Designing an antibody Fv against MMP0286

The target is the UPF0248 protein MMP0286 from Methanococcus maripaludis: MLKELINKLLWHPDYNPEDYIINYLHRGAENDEKSVPLKNIVIEDSFLVFDETHIPFHRILEIVNTKTGEIIYKKR

The starting antibody Fv is: VH: QLQLQESGPGLVKPSETLTLTCTVSGGSVSNEEYIWVWIRQPPGKGLEWIGHIYAGGFAQYNPSLKSRVTVSVDTSKNQFSLKLNSVAATDTALYYCARDYFDDSGKTERIWGQGTLVTVSS VL: QSALTQPASVSGSPGQSITISCTGTSSDIDFMNSLSWYQQHPGKAPELMIYKVSERQSGVSDRFSGSKSGNTASLTISGLQAEDEADYYCSSYDSLERMVFGGGTKLTVL

Folding the sequences together gives this model.
Amino acid sequence: MLKELINKLLWHPDYNPEDYIINYLHRGAENDEKSVPLKNIVIEDSFLVFDETHIPFHRILEIVNTKTGEIIYKKR
Amino acid sequence: QLQLQESGPGLVKPSETLTLTCTVSGGSVSNEEYIWVWIRQPPGKGLEWIGHIYAGGFAQYNPSLKSRVTVSVDTSKNQFSLKLNSVAATDTALYYCARDYFDDSGKTERIWGQGTLVTVSS
Amino acid sequence: QSALTQPASVSGSPGQSITISCTGTSSDIDFMNSLSWYQQHPGKAPELMIYKVSERQSGVSDRFSGSKSGNTASLTISGLQAEDEADYYCSSYDSLERMVFGGGTKLTVL
């Protein structure tokens, strides 16, 4: 489900990856959260990958459309 | 109720490969929320992180050991393992396996095995 | 990536307060925010006492408290007791979530 959503935002013609950010859990960051632009990531199995960073999908907290402010995914 | 138990040889000869296995009971190595960790402690010295692996197979290693170390998961046996190549006397240590957990509520847990002593000697 | 530096030993008398320091050398401003403290009695595995600088693990006495200032974290033990005699390690995670340990501090209760 989450992998399918992220792939849709990355590759489906109705969506522009530049419009989205992913908020994820990261130890030590302010409020234990960091953000990454969707355009900067690739998916490997059950991980978001950018630079050398690997974030497992269960640490994804929100996916937000930065143009509209809409939260399109929220982990409880 | 979760328990971790290290197993493997207590004595290994220099230049050989050390293989240790951690058996998990009361939980599953395939649970994606957990990180499976190897840490060692040379006699009379401090703790050293060796490496860890996620259930999905992504592993990270201490840069000082990266060229010689591999960590892997065996879901069918509910185990994860450490392989350390080309051992020397400086690899003599008490080896611990552990489970690391960190969630979106800020909760952190670390559960340790009992440790197993490995001596590298000819 | 970065080292954590602790004093080799600290001592105190029963009933006193003592502080163990842990100083990071990383330029990553978030590095010290995930700082944890472990207590290790002889012959036993380390036990997590404090995480995220100041959060006490369940079951840990409120005599143990953690804090930080700049790149230095501190573990303070008040009302020192004989059973507090142990080795103490600080630990943190770097920006790639790799674990780093300090060298350890031996606490002696006189």

Binder residues are marked HC (heavy chain) or LC (light chain), and unmarked residues belong to the target. Numbering is sequential along each chain. All structures and binding effects here are model predictions, which experiments might not bear out.

The site includes the target's Leu25 to Lys34 stretch, a patch formed by Phe47, His54 and Pro56, and the helical residues His58 and Arg59. Each design modifies the template, meaning the best design so far.

1. Q: If HC Glu32Tyr and HC Glu33Ser are made, does binding suffer? A: Yes, predicted binding suffers, and neither is kept. Both CDR-H1 glutamates rest against His58, and HC Glu32 makes a backbone hydrogen bond to it. HC Tyr32 lies against Ser46 and Phe47 instead, while HC Ser33 takes over that bond. HC Phe58 loses Phe47, and HC Asp100 loses its salt bridge to Arg27. The new ring may disturb existing packing, but neither substitution is tested alone.

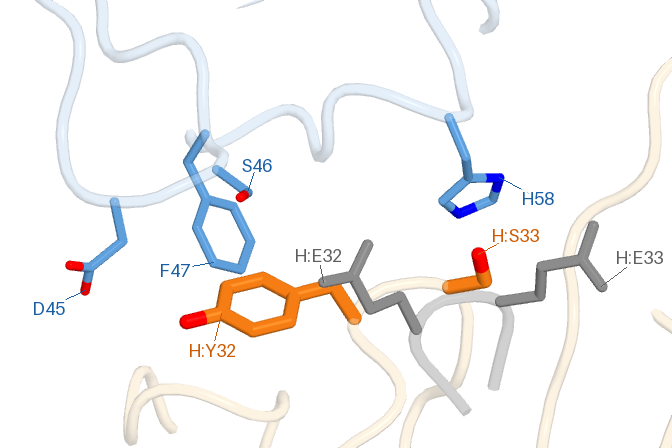
HC Glu32Tyr and HC Glu33Ser, with old side chains gray, new ones orange, and target Asp45, Ser46, Phe47 and His58 blue. In every panel, a dashed line is a polar contact in that particular model; the text goes by what most predictions agree on, which may be fewer bonds.

2. Q: What does LC Ser34Trp do to the strength of the complex? A: Nothing notable in the prediction, so the template stands. The CDR-L1 serine touches Arg27. Tryptophan keeps that contact, reaches Gly28 and hydrogen-bonds to Asp32. However, HC Arg110 now sits near Arg27, and repulsion between them may offset the gains.

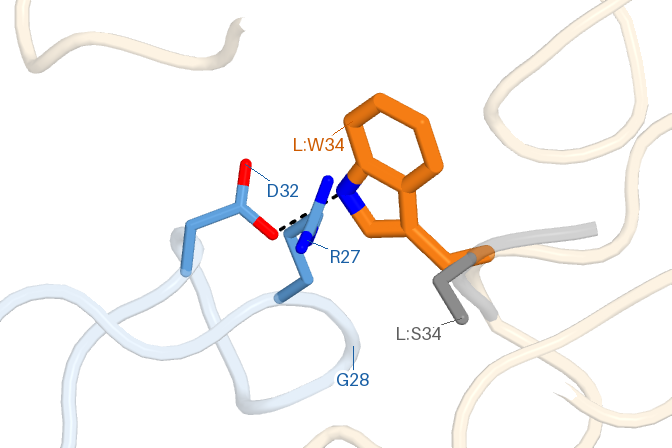
LC Ser34Trp with target Arg27, Gly28 and Asp32.

3. Q: How does LC Asp30Glu with LC Arg98Lys compare with the template in affinity? A: It is predicted to outperform the template, and both substitutions carry forward. LC Asp30 in CDR-L1 lies against Gly28 and Ala29. Glutamate, one carbon longer, also hydrogen-bonds to His26 and forms a salt bridge with Lys34. Nearby, Arg27 trades its bonds with HC Asp100 and LC Tyr93 for one with HC Thr108. LC position 98 in CDR-L3 has no stable contact before or after, so the longer acid is the likelier cause, though it is not isolated.

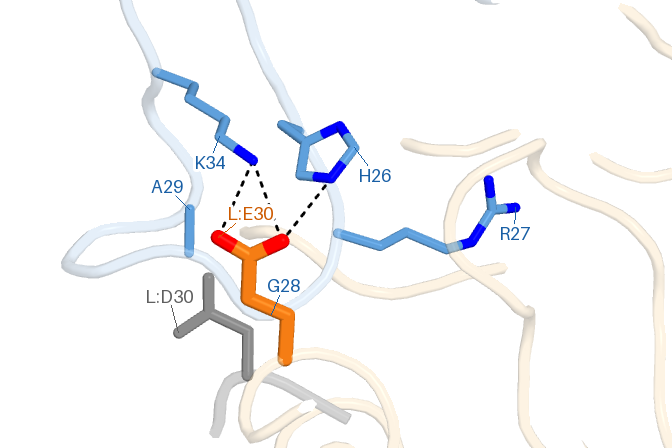
LC Asp30Glu with target His26, Gly28, Ala29 and Lys34.

4. Q: Is HC Ser105Glu a good or bad idea for binding? A: Neither, really. Computed binding holds steady, and serine stays. Both side chains only graze Asp32 from CDR-H3, so the added charge finds no partner. Elsewhere, Arg27 regains two bonds and loses two others.

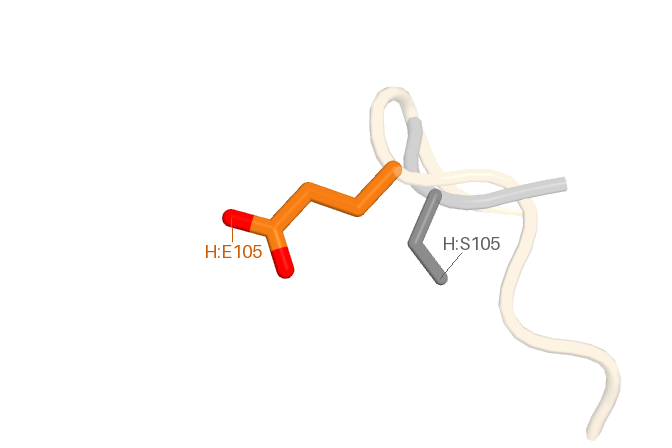
HC Ser105Glu, with no target residue close enough to draw.

5. Q: Is LC Ile29Pro with LC Phe31Arg affinity-enhancing, affinity-reducing or neutral? A: Neutral, as modelled, and the pair is dropped. Neither CDR-L1 position holds a lasting target contact before or after, which may explain why such different chemistry is tolerated.

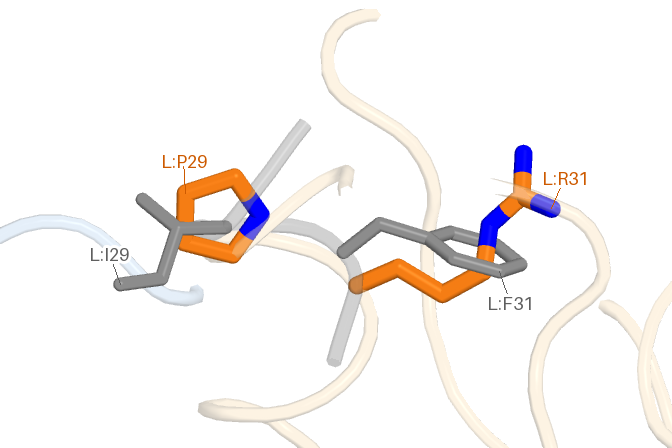
LC Ile29Pro and LC Phe31Arg, with no target residue close enough to draw.

6. Q: Should I expect HC Phe102Tyr to boost binding? A: No, expect essentially no change, and the template stays. In CDR-H3, phenylalanine nestles against Leu25, His26, Arg27 and Arg59. Tyrosine adds a hydrogen bond to the Arg27 backbone but loses the His26 contact, plausibly an even trade.

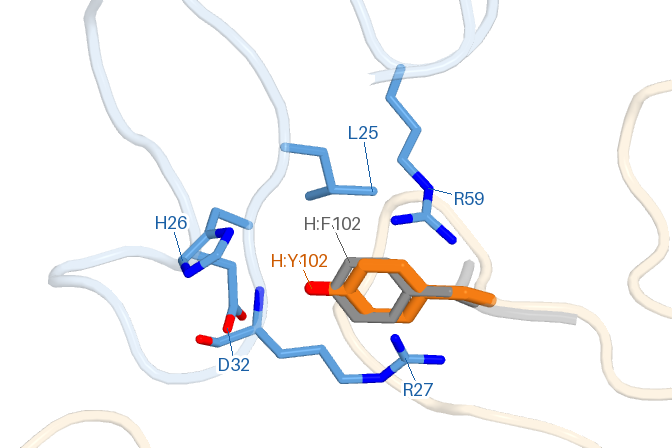
HC Phe102Tyr with target Leu25, His26, Arg27, Asp32 and Arg59.

7. Q: If HC Tyr54Leu and HC Phe58Met are made, does binding suffer? A: Yes, predicted binding suffers badly, and both are discarded. The two CDR-H2 rings share Phe47, with HC Tyr54 also meeting Pro56 and HC Phe58 meeting His54. The variant cannot be placed reliably on the target, so its contacts are unknown. Flat aromatic faces probably fit this ring-rich patch better than aliphatic chains do, though either loss could be responsible.

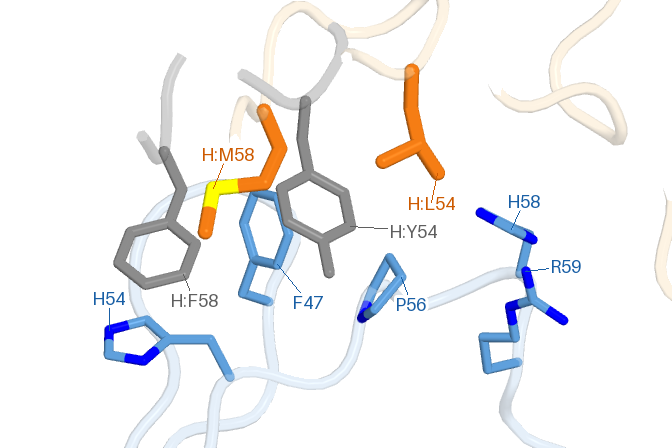
HC Tyr54Leu and HC Phe58Met with target Phe47, His54, Pro56, His58 and Arg59.

8. Q: What do HC Phe102Tyr and HC Arg110Met together do to the strength of the complex? A: They strengthen it in the model, and both join the template. HC Tyr102 keeps all the phenylalanine's contacts and hydrogen-bonds to Asp32 and the backbones of His26 and Arg27. HC Asp100 recovers its salt bridge to Arg27. HC position 110, also in CDR-H3, has no stable contact with either side chain, yet it is the only difference from design 6. Removing a positive charge near Arg27 may let the loop settle and the tyrosine bond more fully.

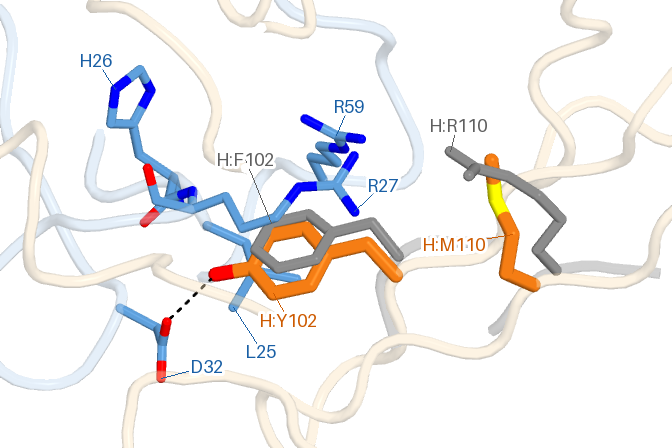
HC Phe102Tyr and HC Arg110Met with target Leu25, His26, Arg27, Asp32 and Arg59.

9. Q: How does HC Val29Ile with LC Ile29Pro compare with the template in affinity? A: The predictions match closely, so neither is adopted. These CDR-H1 and CDR-L1 positions form no persistent contacts in either form. LC Glu30 slips off Gly28 and Ala29 at no evident cost.

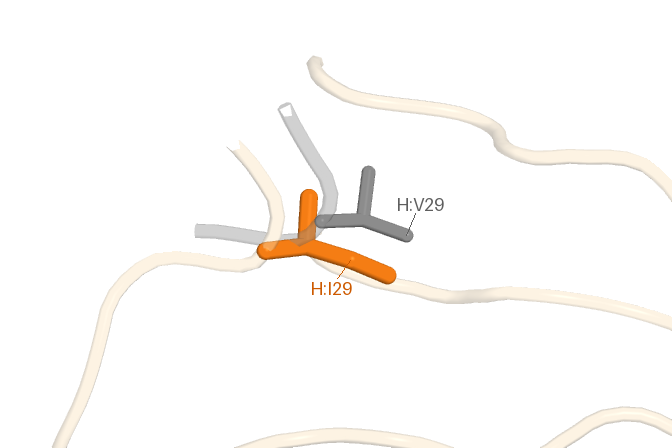
HC Val29Ile, with no target residue close enough to draw.

10. Q: Is HC Ile35Glu with HC Tyr54Asp a good or bad idea for binding? A: A bad idea by prediction, since binding drops sharply. The template stands. HC position 35 in CDR-H1 only brushes Arg27 and Arg59, even as glutamate. HC Asp54 still touches Phe47 but lacks the tyrosine's contact with Pro56, and HC Tyr102 loses both bonds to the target backbone. Placing a charge against a nonpolar patch is probably costly, although both substitutions may contribute.

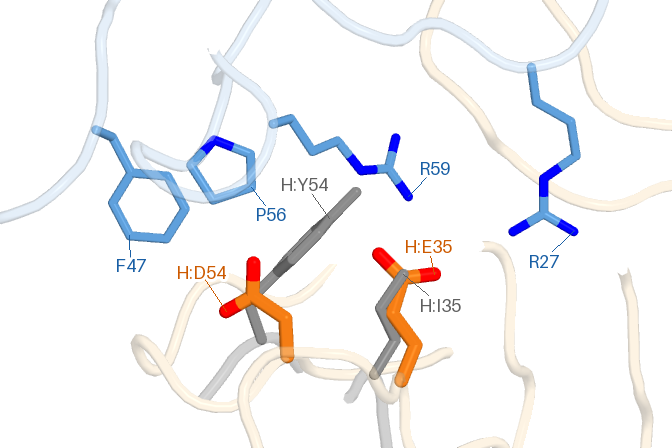
HC Tyr54Asp and HC Ile35Glu with target Arg27, Phe47, Pro56 and Arg59.

11. Q: Is HC Glu33Tyr affinity-enhancing, affinity-reducing or neutral? A: Slightly affinity-enhancing, as computed, and it enters the template. This CDR-H1 tyrosine keeps the glutamate's contact with His58 and adds a hydrogen bond to Lys75. A ring with a polar tip seems suited to serving both neighbours.

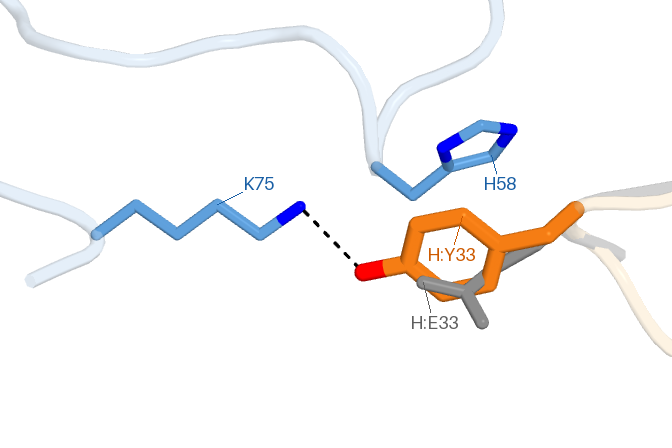
HC Glu33Tyr with target His58 and Lys75.

12. Q: Should I expect HC Glu32Ser with HC Ser105His to boost binding? A: No, expect about the same binding, and neither is retained. HC Ser32 gives up packing against His58 but preserves the backbone hydrogen bond, suggesting that the glutamate side chain is dispensable. HC His105 skims Asp32, as serine does, and only just reaches Arg76.

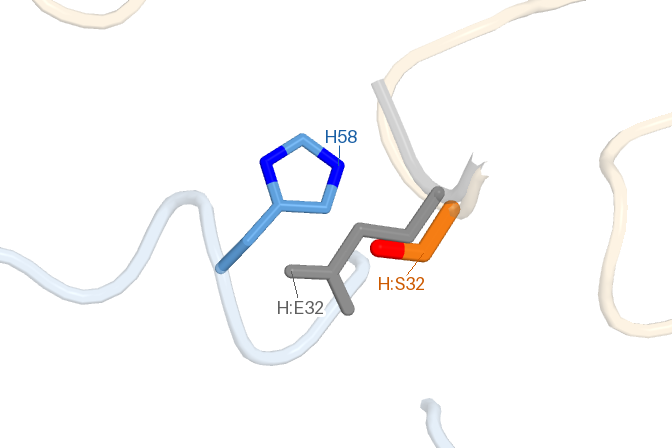
HC Glu32Ser with target His58.

13. Q: If HC Tyr102Phe is made, does binding suffer? A: Yes, predicted binding suffers slightly, so tyrosine stays. Phenylalanine still lies against Leu25, His26, Arg27 and Asp32, but the tyrosine's hydrogen bonds and Arg59 contact disappear. The hydroxyl therefore appears to help modestly in a template carrying HC Met110.

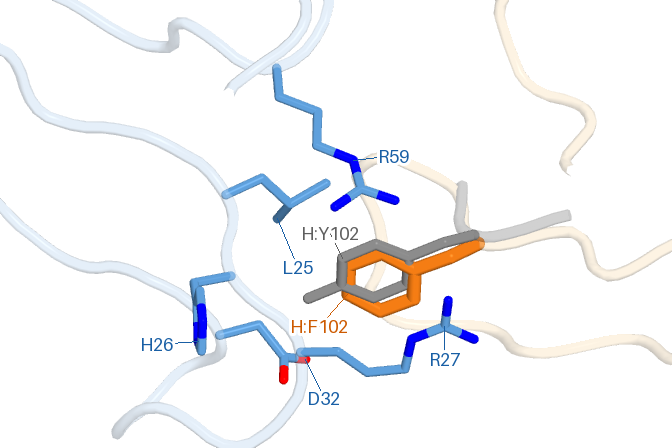
HC Tyr102Phe with target Leu25, His26, Arg27, Asp32 and Arg59.

14. Q: What do HC Tyr33His and LC Glu97Asp do to the strength of the complex? A: Nothing notable is predicted, and the template is unchanged. HC His33 keeps the His58 contact but loses the bond to Lys75. In CDR-L3, LC Glu97 pairs with Arg59, whereas aspartate pairs with both Arg27 and Arg59. The loss and gain may cancel.

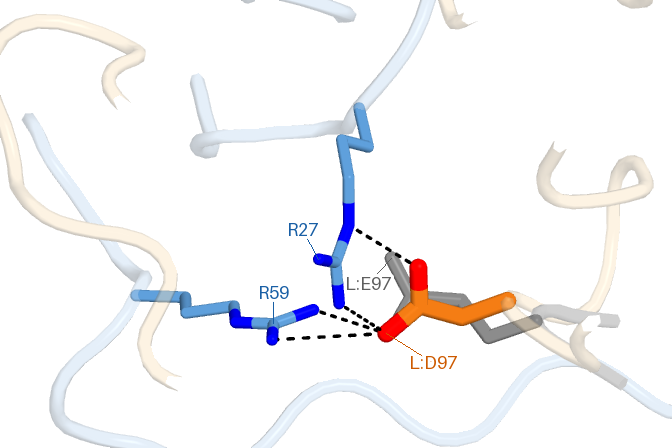
LC Glu97Asp with target Arg27 and Arg59.

15. Q: How does HC Ile35Asp compare with the template in affinity? A: Its predicted affinity falls short, so isoleucine stays. Isoleucine scarcely reaches Arg59, while aspartate forms a salt bridge with it. However, HC Tyr54 loses Pro56, and LC Glu30 loses its bond to His26. The new ion pair may not repay the cost of stripping water from an acid and disturbing the packing, which also fits design 10.

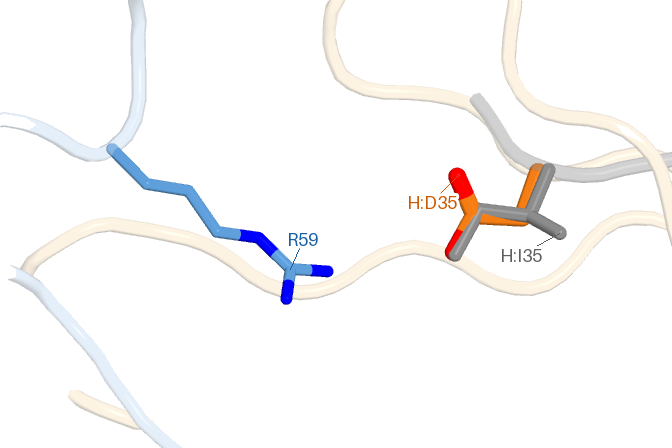
HC Ile35Asp with target Arg59.

The best overall is design 11, which carries LC Asp30Glu, LC Arg98Lys, HC Phe102Tyr, HC Arg110Met and HC Glu33Tyr. It is predicted to bind far better than the start, with a confidently modelled interface.

Its sequence is: VH: QLQLQESGPGLVKPSETLTLTCTVSGGSVSNEYYIWVWIRQPPGKGLEWIGHIYAGGFAQYNPSLKSRVTVSVDTSKNQFSLKLNSVAATDTALYYCARDYYDDSGKTEMIWGQGTLVTVSS VL: QSALTQPASVSGSPGQSITISCTGTSSDIEFMNSLSWYQQHPGKAPELMIYKVSERQSGVSDRFSGSKSGNTASLTISGLQAEDEADYYCSSYDSLEKMVFGGGTKLTVL

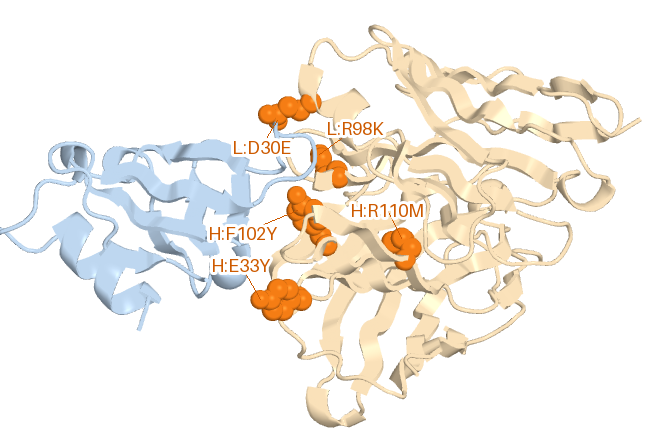
The final complex, with the target pale blue, the binder pale orange and side chains that differ from the start as orange spheres.

The predictions favor aromatic residues on the Phe47 patch, namely HC Tyr54 and HC Phe58. Against the loop around Arg27, they favor HC Tyr102 together with uncharged methionine at HC position 110. HC Tyr33 adds a small gain between His58 and Lys75. Acids at HC positions 100 and 104 and LC position 97 meet Arg27, Lys75 and Arg59 respectively, though their charges are never removed to test them. A longer acid at LC position 30, tested only alongside LC Arg98Lys, appears useful for reaching His26 and Lys34.

The predictions disfavor designs that replace the CDR-H2 rings, put an acid at HC position 35, or combine HC Tyr32 with HC Ser33. Substitutions at the fringe, such as HC position 105 and LC positions 29 and 31, make little difference. An added bond seems most useful when the surrounding contacts survive it.